# Nanobody mutations at a β-sheet site on a phage major tail protein

The target, a phage major tail protein, poses a mixed chemical problem. Its site combines a strand with backbone groups available for hydrogen bonding, a modest hydrophobic patch and several charged side chains. A binder has to pair with the backbone and cover the patch while accommodating those charges.

Target sequence: MAEERSEITPATAIKVTPTSGTVEKGKTTTLTVSFEPESATDKTFRAVSADPSTGTIAVKDMVITVTGVKAGKVSIPVISGNGQFATVAEVTVTEAGAAG

Starting nanobody: QVQLQESGGGLVQPGGSLRLSCAASGFTFSNAFMSWVRQAPGEGREWVSYIVIKTGDTYYADSVKGRFTIARDNVKNTLYLLMDSLKSDDTAVYYCARLDLRIGKTVRINEADVWGQGTQVTVSS

The two are predicted to dock like this:
């Protein structure tokens, strides 16, 4: 395997926890990004909302905050900073109260 | 049948520009997660760029940032890679790929579920 740096610990996986969740319209929920192994040197990543009209995101450190905008499902793809790994979480935005 | 077909490769001088195209068929392009991956002679595959087709959000490897632009045309179901300021290190076969992102699954970018045949880019002084 080609070597990038002798002092780095390469990640073998990127994960998002929880992999699925819910949030009420107008409220927020969080997703946490992690890497395997925990000792991985590069823990940078990028995340986007696949549908910002349903749910928007903000990223700080290893936490993605999802804001519900409109009832529906939205995927949140997450890509490692070196671009080698990707995963996706799903958030279901529900109507306020009993609306389903 | 799902297909990706690249075109636009060729021989170019250092500092030159090329535009690669990838025609997609057999799937809903507008919902896809698409990438460009390259493989230089004797090397493994190297991820170049990734786009969320629906939103237009783009990502680039550090080695091409500022020089390459990924773009899409949802009317023509076509993915593009616009390459400027080409260097000899950019010499490779360039592949268009569709990522099979599933909830809670780690996917290696170079293990996409649909690949094109590749188009050769050669940057020679």
């Amino acid at each position: 395997m080609a070597e990038e740096r002798s002092e780095i610990t390469p990640a073998t996986a990127i994960k998002v926890t929880p992999t699925s969740g819910t949030v009420e319209k107008g409220k927020t929920t969080t997703l946490t990004v992690s890497f395997e192994p925990e000792s991985a040197t590069d823990k940078t990543f990028r995340a986007v909302s696949a549908d910002p009209s349903t749910g928007t995101i903000a990223v700080k450190d290893m936490v993605i905050t999802v804001t519900g905008v409109k009832a529906g499902k939205v995927s949140i793809p997450v890509i490692s900073g070196n671009g080698q790994f990707a995963t996706v979480a799903e958030v279901t935005v529900t109507e306020a109260g009993a609306a389903g | 049948q799902v297909q990706l077909q690249e075109s636009g490769g060729g021989l170019v001088q250092p500092g030159g520009s090329l535009r690669l195209s990838c025609a997609a068929s057999g799937f809903t392009f507008s919902n896809a997660f698409m990438s460009w991956v390259r493989q230089a002679p004797g090397e493994g595959r190297e991820w170049v760029s990734y786009i969320v087709i629906k939103t237009g959000d783009t990502y680039y490897a550090d080695s091409v940032k500022g020089r390459f632009t990924i773009a899409r045309d949802n009317v023509k179901n076509t993915l593009y890679l616009l390459m400027d300021s080409l260097k000899s290190d950019d010499t490779a076969v360039y592949y268009c790929a569709r990522l099979d992102l599933r909830i809670g699954k780690t996917v290696r970018i170079n293990e996409a579920d649909v690949w094109g045949q590749g188009t050769q880019v050669t940057v020679s002084s």

All structures and effects described here are predictions from a structural model and remain unverified by experiment. Residues are numbered sequentially along each chain, without an antibody scheme.

Initially, the binder's CDR3 runs along the target strand, where G104, V107 and I109 form backbone hydrogen bonds with target V88, A86 and Q84, respectively. CDR1 and CDR2 meet the patch around target V48, P77 and I79. Each mutant is made from, and compared with, the best design so far, called the parent.

## G104S

G104 in CDR3 pairs its backbone with that of target V88. Per the model, binding after G104S falls relative to the parent. The mutant has no reliable pose, so its contacts cannot explain the loss. Glycine may permit a close approach or a backbone conformation that serine disfavors.

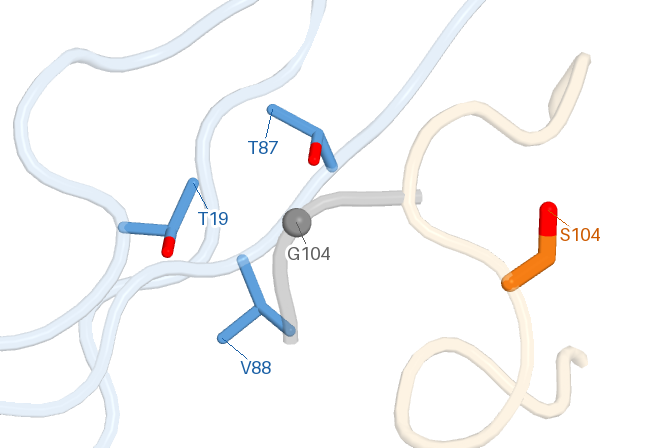
G104S is laid onto the parent's pose, with the old residue gray, the new one orange and target T19, T87 and V88 blue. Dashes in these pictures mark polar contacts in a single prediction; the text counts only contacts that most of the models share.

## V107T

V107 in CDR3 makes a backbone hydrogen bond with target A86. The mutant is expected to bind more strongly than the parent, and V107T is carried forward. The same bond persists, leaving the gain unexplained by contacts. Threonine keeps the β-branched shape that favors strands, and its hydroxyl may be better suited to solvent.

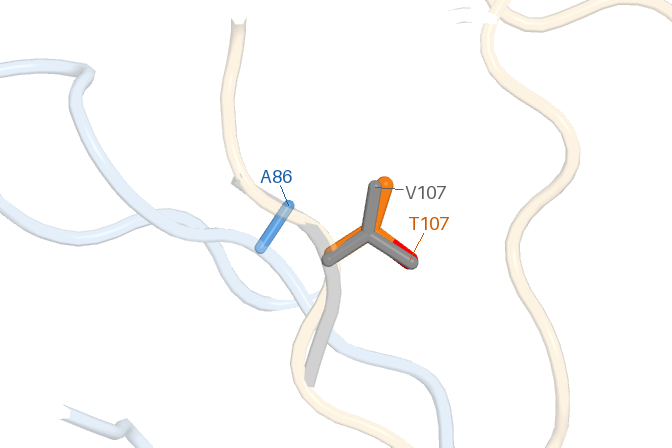
V107T is shown beside target A86.

## R108Y

R108 in CDR3 rests against target F85. Modelled in complex, the mutant seems no different as a binder, so arginine stays. Tyrosine keeps that contact and hydrogen-bonds to the backbone of target T12, apparently without net benefit.

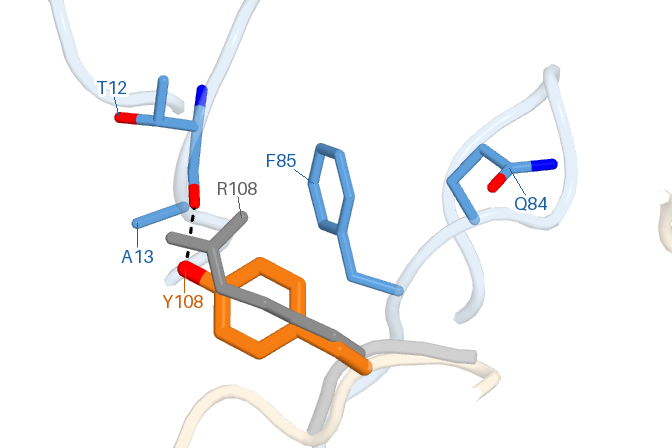
R108Y is shown with target T12, A13, Q84 and F85.

## G104D

This mutation places an acid at binder G104, the backbone partner of target V88. Set against the parent, the mutant is a weaker predicted binder. Aspartate touches target T19 but loses the backbone bond, and binder I103 shifts from target T19 and E90 to A89. Together with G104S, this suggests that even small side chains disturb the pairing here.

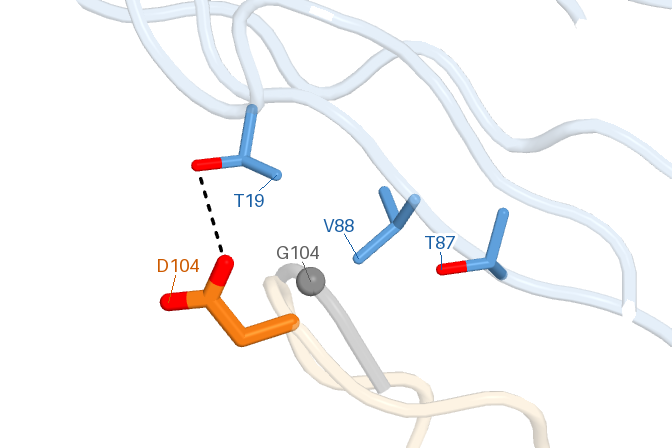
G104D is shown with target T19, T87 and V88.

## V52E

V52 in CDR2 only grazes target V48. Computed binding moves downward after V52E. Glutamate makes marginal contact with target A50. Binder W47 and D57 lose contact with target N82 and V48, respectively, although binder I109 gains target F85. A carboxylate is probably costly to desolvate beside this nonpolar patch.

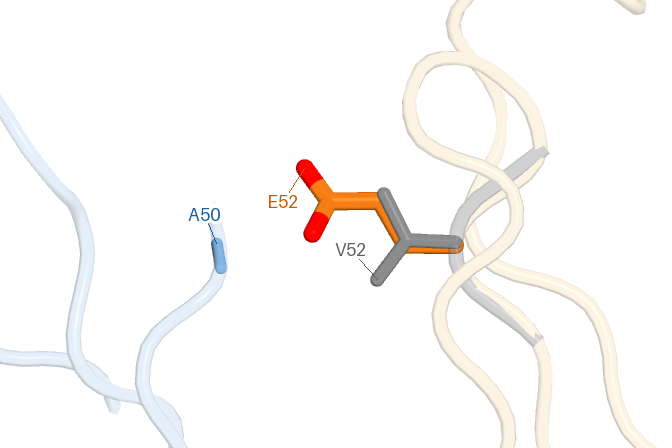
V52E is shown near target A50, with the parent laid onto the new pose.

## R102K+I109Y

In CDR3, R102 lightly brushes target T87 and V88, while I109 pairs with the backbone of target Q84. The double mutant is predicted to bind more strongly and becomes the parent. K102 remains peripheral, whereas Y109 keeps the backbone bond and also lies against target Q84. Binder F33 gains contact with target I79. The added packing may explain the gain, but neither mutation is tested alone.

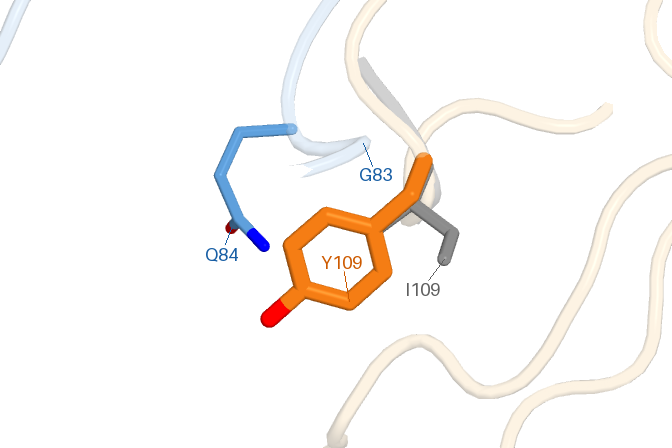
I109Y is shown with target G83 and Q84.

## T55F+Y109N

T55 in CDR2 touches target A50, and Y109 in CDR3 both contacts and hydrogen-bonds to target Q84. In the modelled complex, this mutant appears to be a weaker binder. F55 reaches target V48 as well as A50, while N109 retains the Q84 interactions and adds a hydrogen bond to the target G83 backbone.

Other gains include a salt bridge from binder D57 to target R46. However, binder Y50 loses its bond to target G83, and binder Y59 and L101 lose target R46 and V88, respectively. These losses may outweigh the gains, with either mutation potentially responsible.

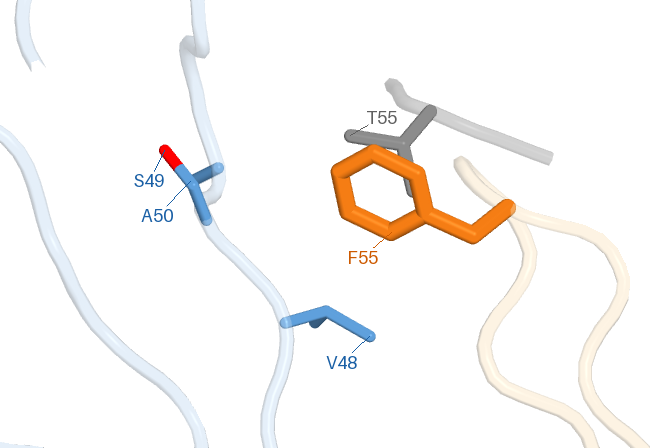
T55F is shown with target V48, S49 and A50.

## V52F

Binder V52 lies just within reach of target V48. Compared with the parent, V52F is a stronger predicted binder and is retained. Phenylalanine contacts target V48, P77 and I79 together. Its ring likely covers hydrophobic surface that valine is too short to bury.

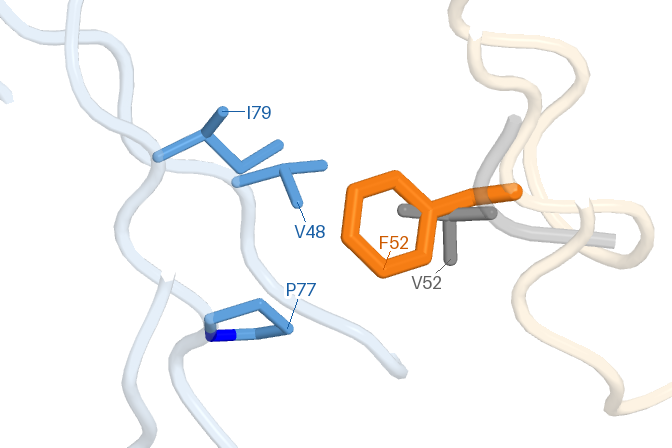
V52F is shown with target V48, P77 and I79.

## F52I

Binder F52 now spans target V48, P77 and I79. According to the model, binding declines with isoleucine in its place. I52 keeps the first two contacts but misses target I79, suggesting that this position needs reach as well as hydrophobicity.

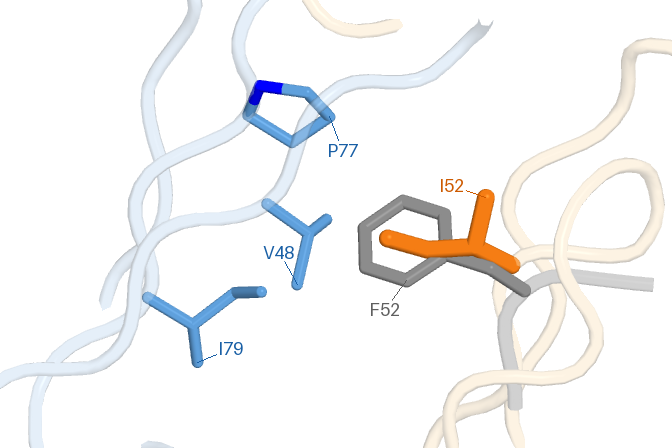
F52I is shown with target V48, P77 and I79.

## I103D

I103 in CDR3 lies against target T19 and E90. The mutant is expected to bind far more weakly than the parent. Aspartate puts a negative charge close to target E90, and binder F33 loses target I79. Repulsion in place of packing is the likely cause.

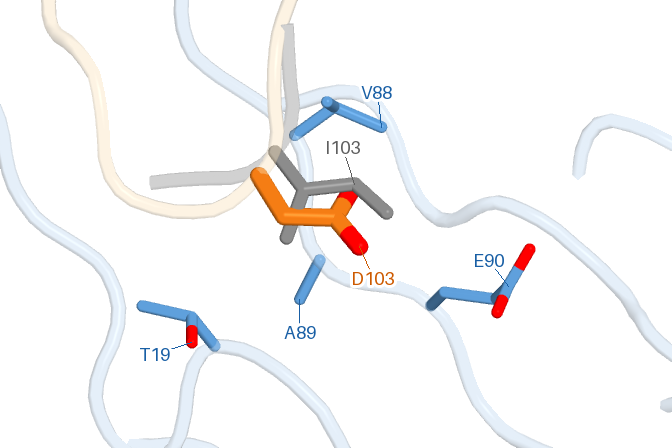
I103D is shown with target T19, V88, A89 and E90.

## T55V+T107Y

Binder T55 contacts target A50, and binder T107 pairs with the backbone of target A86. As modelled, the mutant looks like a much weaker binder. V55 touches target A50 and P52, and Y107 keeps the backbone bond, but binder L101 loses target A86. Disturbed CDR3 packing may contribute, though this mutant alone cannot separate the two mutations.

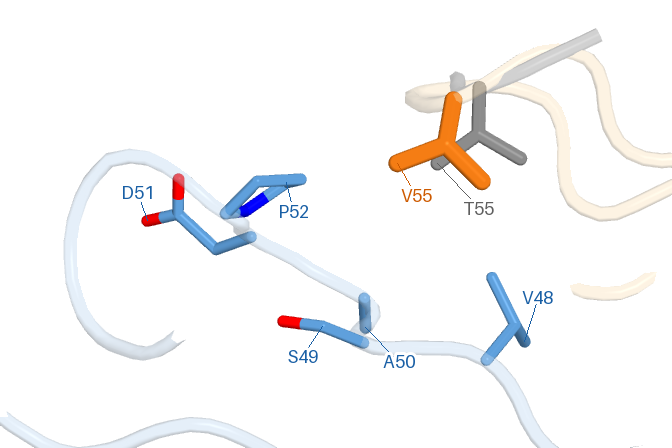
T55V is shown with target V48 through P52.

## I103F+T107E

In CDR3, I103 touches target T19 and E90, while T107 bonds to target A86. Against the parent, the mutant is a far weaker predicted binder. F103 lies on target V88, A89 and E90, and E107 keeps its backbone bond. Binder G104 loses its bond to target V88, and binder F52 exchanges target V48 and I79 for A50. The pair seems to unsettle both parts of the interface, with neither mutation's share established.

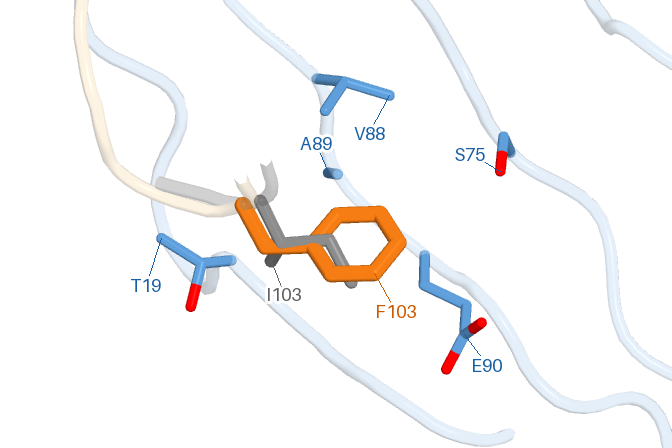
I103F is shown with target T19, S75, V88, A89 and E90.

## L101Y

L101 in CDR3 sits against target A86 and V88. Computed binding drops sharply after L101Y. Tyrosine retains only target V88, and binder F52 leaves target V48, P77 and I79 for A50. The larger side chain plausibly props the binder away from the hydrophobic patch.

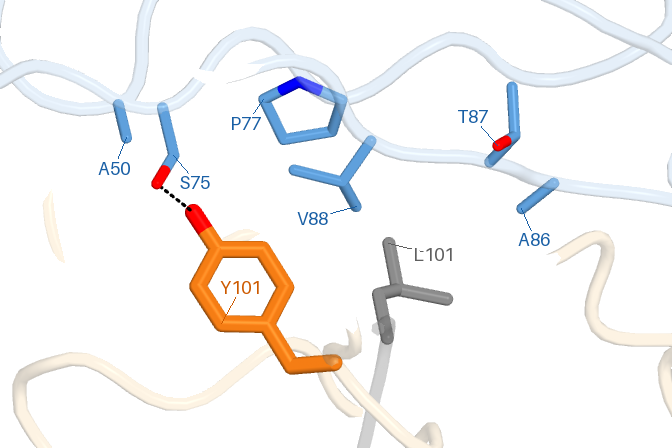
L101Y is shown with target A50, S75, P77 and A86 through V88.

## T107D+Y109E

Binder T107 and Y109 pair with the backbones of target A86 and Q84, and Y109 also rests on Q84. Predicted binding is much weaker than the parent's. The model cannot place this mutant reliably, so new contacts are unknown. Two nearby acids may repel each other or destabilize the paired strand, a conformation that aspartate generally disfavors.

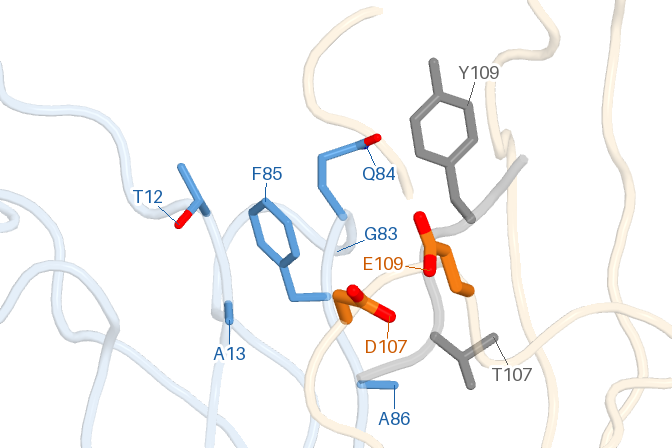
T107D+Y109E is shown with target T12, A13 and G83 through A86.

## T55V

Binder T55, which touches target A50, is now mutated alone. Modelled with the target, the mutant seems to bind about as well as the parent, which is kept. The similarly shaped valine preserves the contact, so the hydroxyl appears dispensable. This implicates T107Y, alone or in combination, in the large loss with T55V+T107Y.

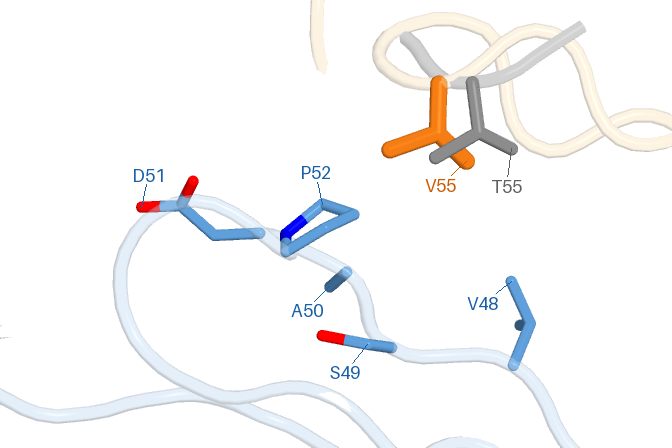
T55V is shown with target V48, S49, A50, D51 and P52.

## T106W

T106 in CDR3 contacts target A13 and F85 and hydrogen-bonds to the backbone of target I14. Relative to the parent, T106W is computed to be a far weaker binder. Tryptophan touches target A13, K15 and F85 but lacks the hydrogen bond, and binder F52 loses target I79. The bulky ring probably cannot replace a small, well-placed hydroxyl.

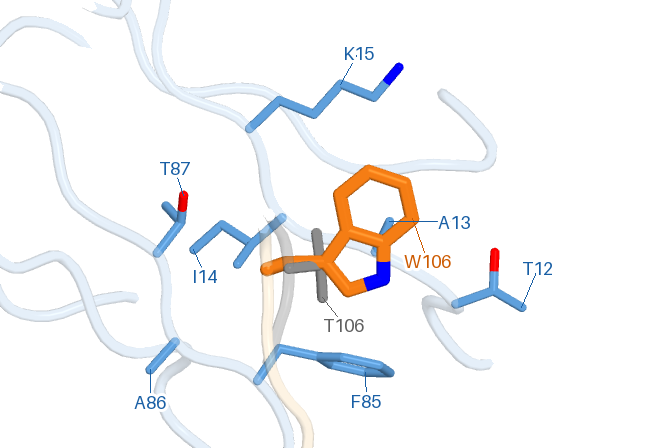
T106W is shown with target T12 through K15 and F85 through T87.

## V52F+R102K+V107T+I109Y

The best design overall carries these four mutations and is predicted to bind far better than the starting nanobody, with a confidently modelled interface.

Final sequence: QVQLQESGGGLVQPGGSLRLSCAASGFTFSNAFMSWVRQAPGEGREWVSYIFIKTGDTYYADSVKGRFTIARDNVKNTLYLLMDSLKSDDTAVYYCARLDLKIGKTTRYNEADVWGQGTQVTVSS

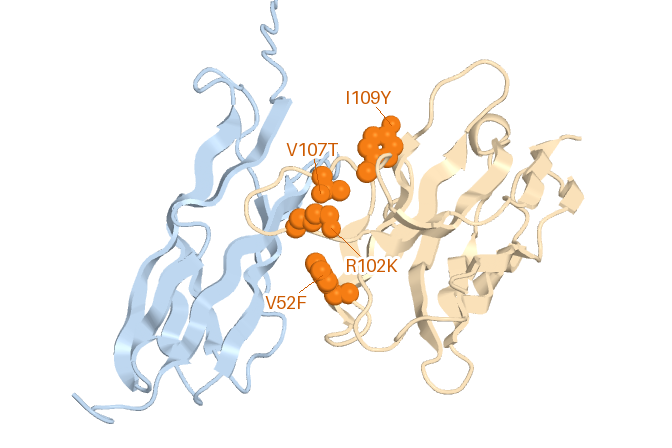
The final complex has the target in pale blue and the binder in pale orange, with side chains that differ from the start as orange spheres.

## What this target wants from a binder

The predictions favor a CDR3 that pairs with the target backbone from Q84 to V88. On the binder, they favor glycine at 104, threonine at 106 to bond with target I14, and threonine over valine at 107. Aliphatic L101 and I103 supply the adjacent packing. Y109 and K102 are supported only as a pair. In CDR2, the preferred residue at 52 is phenylalanine, which spans target V48, P77 and I79. Binder positions 55 and 108 tolerate valine and tyrosine, respectively, without clear gain.

The predictions disfavor side chains at binder 104, acids at 52 or 103, and large aromatics at 101, 106 and probably 107. Acids at 107 and 109 are also suspect, though they appear only in double mutants. New contacts seem to be worth little when they cost strand pairing or coverage of the hydrophobic patch.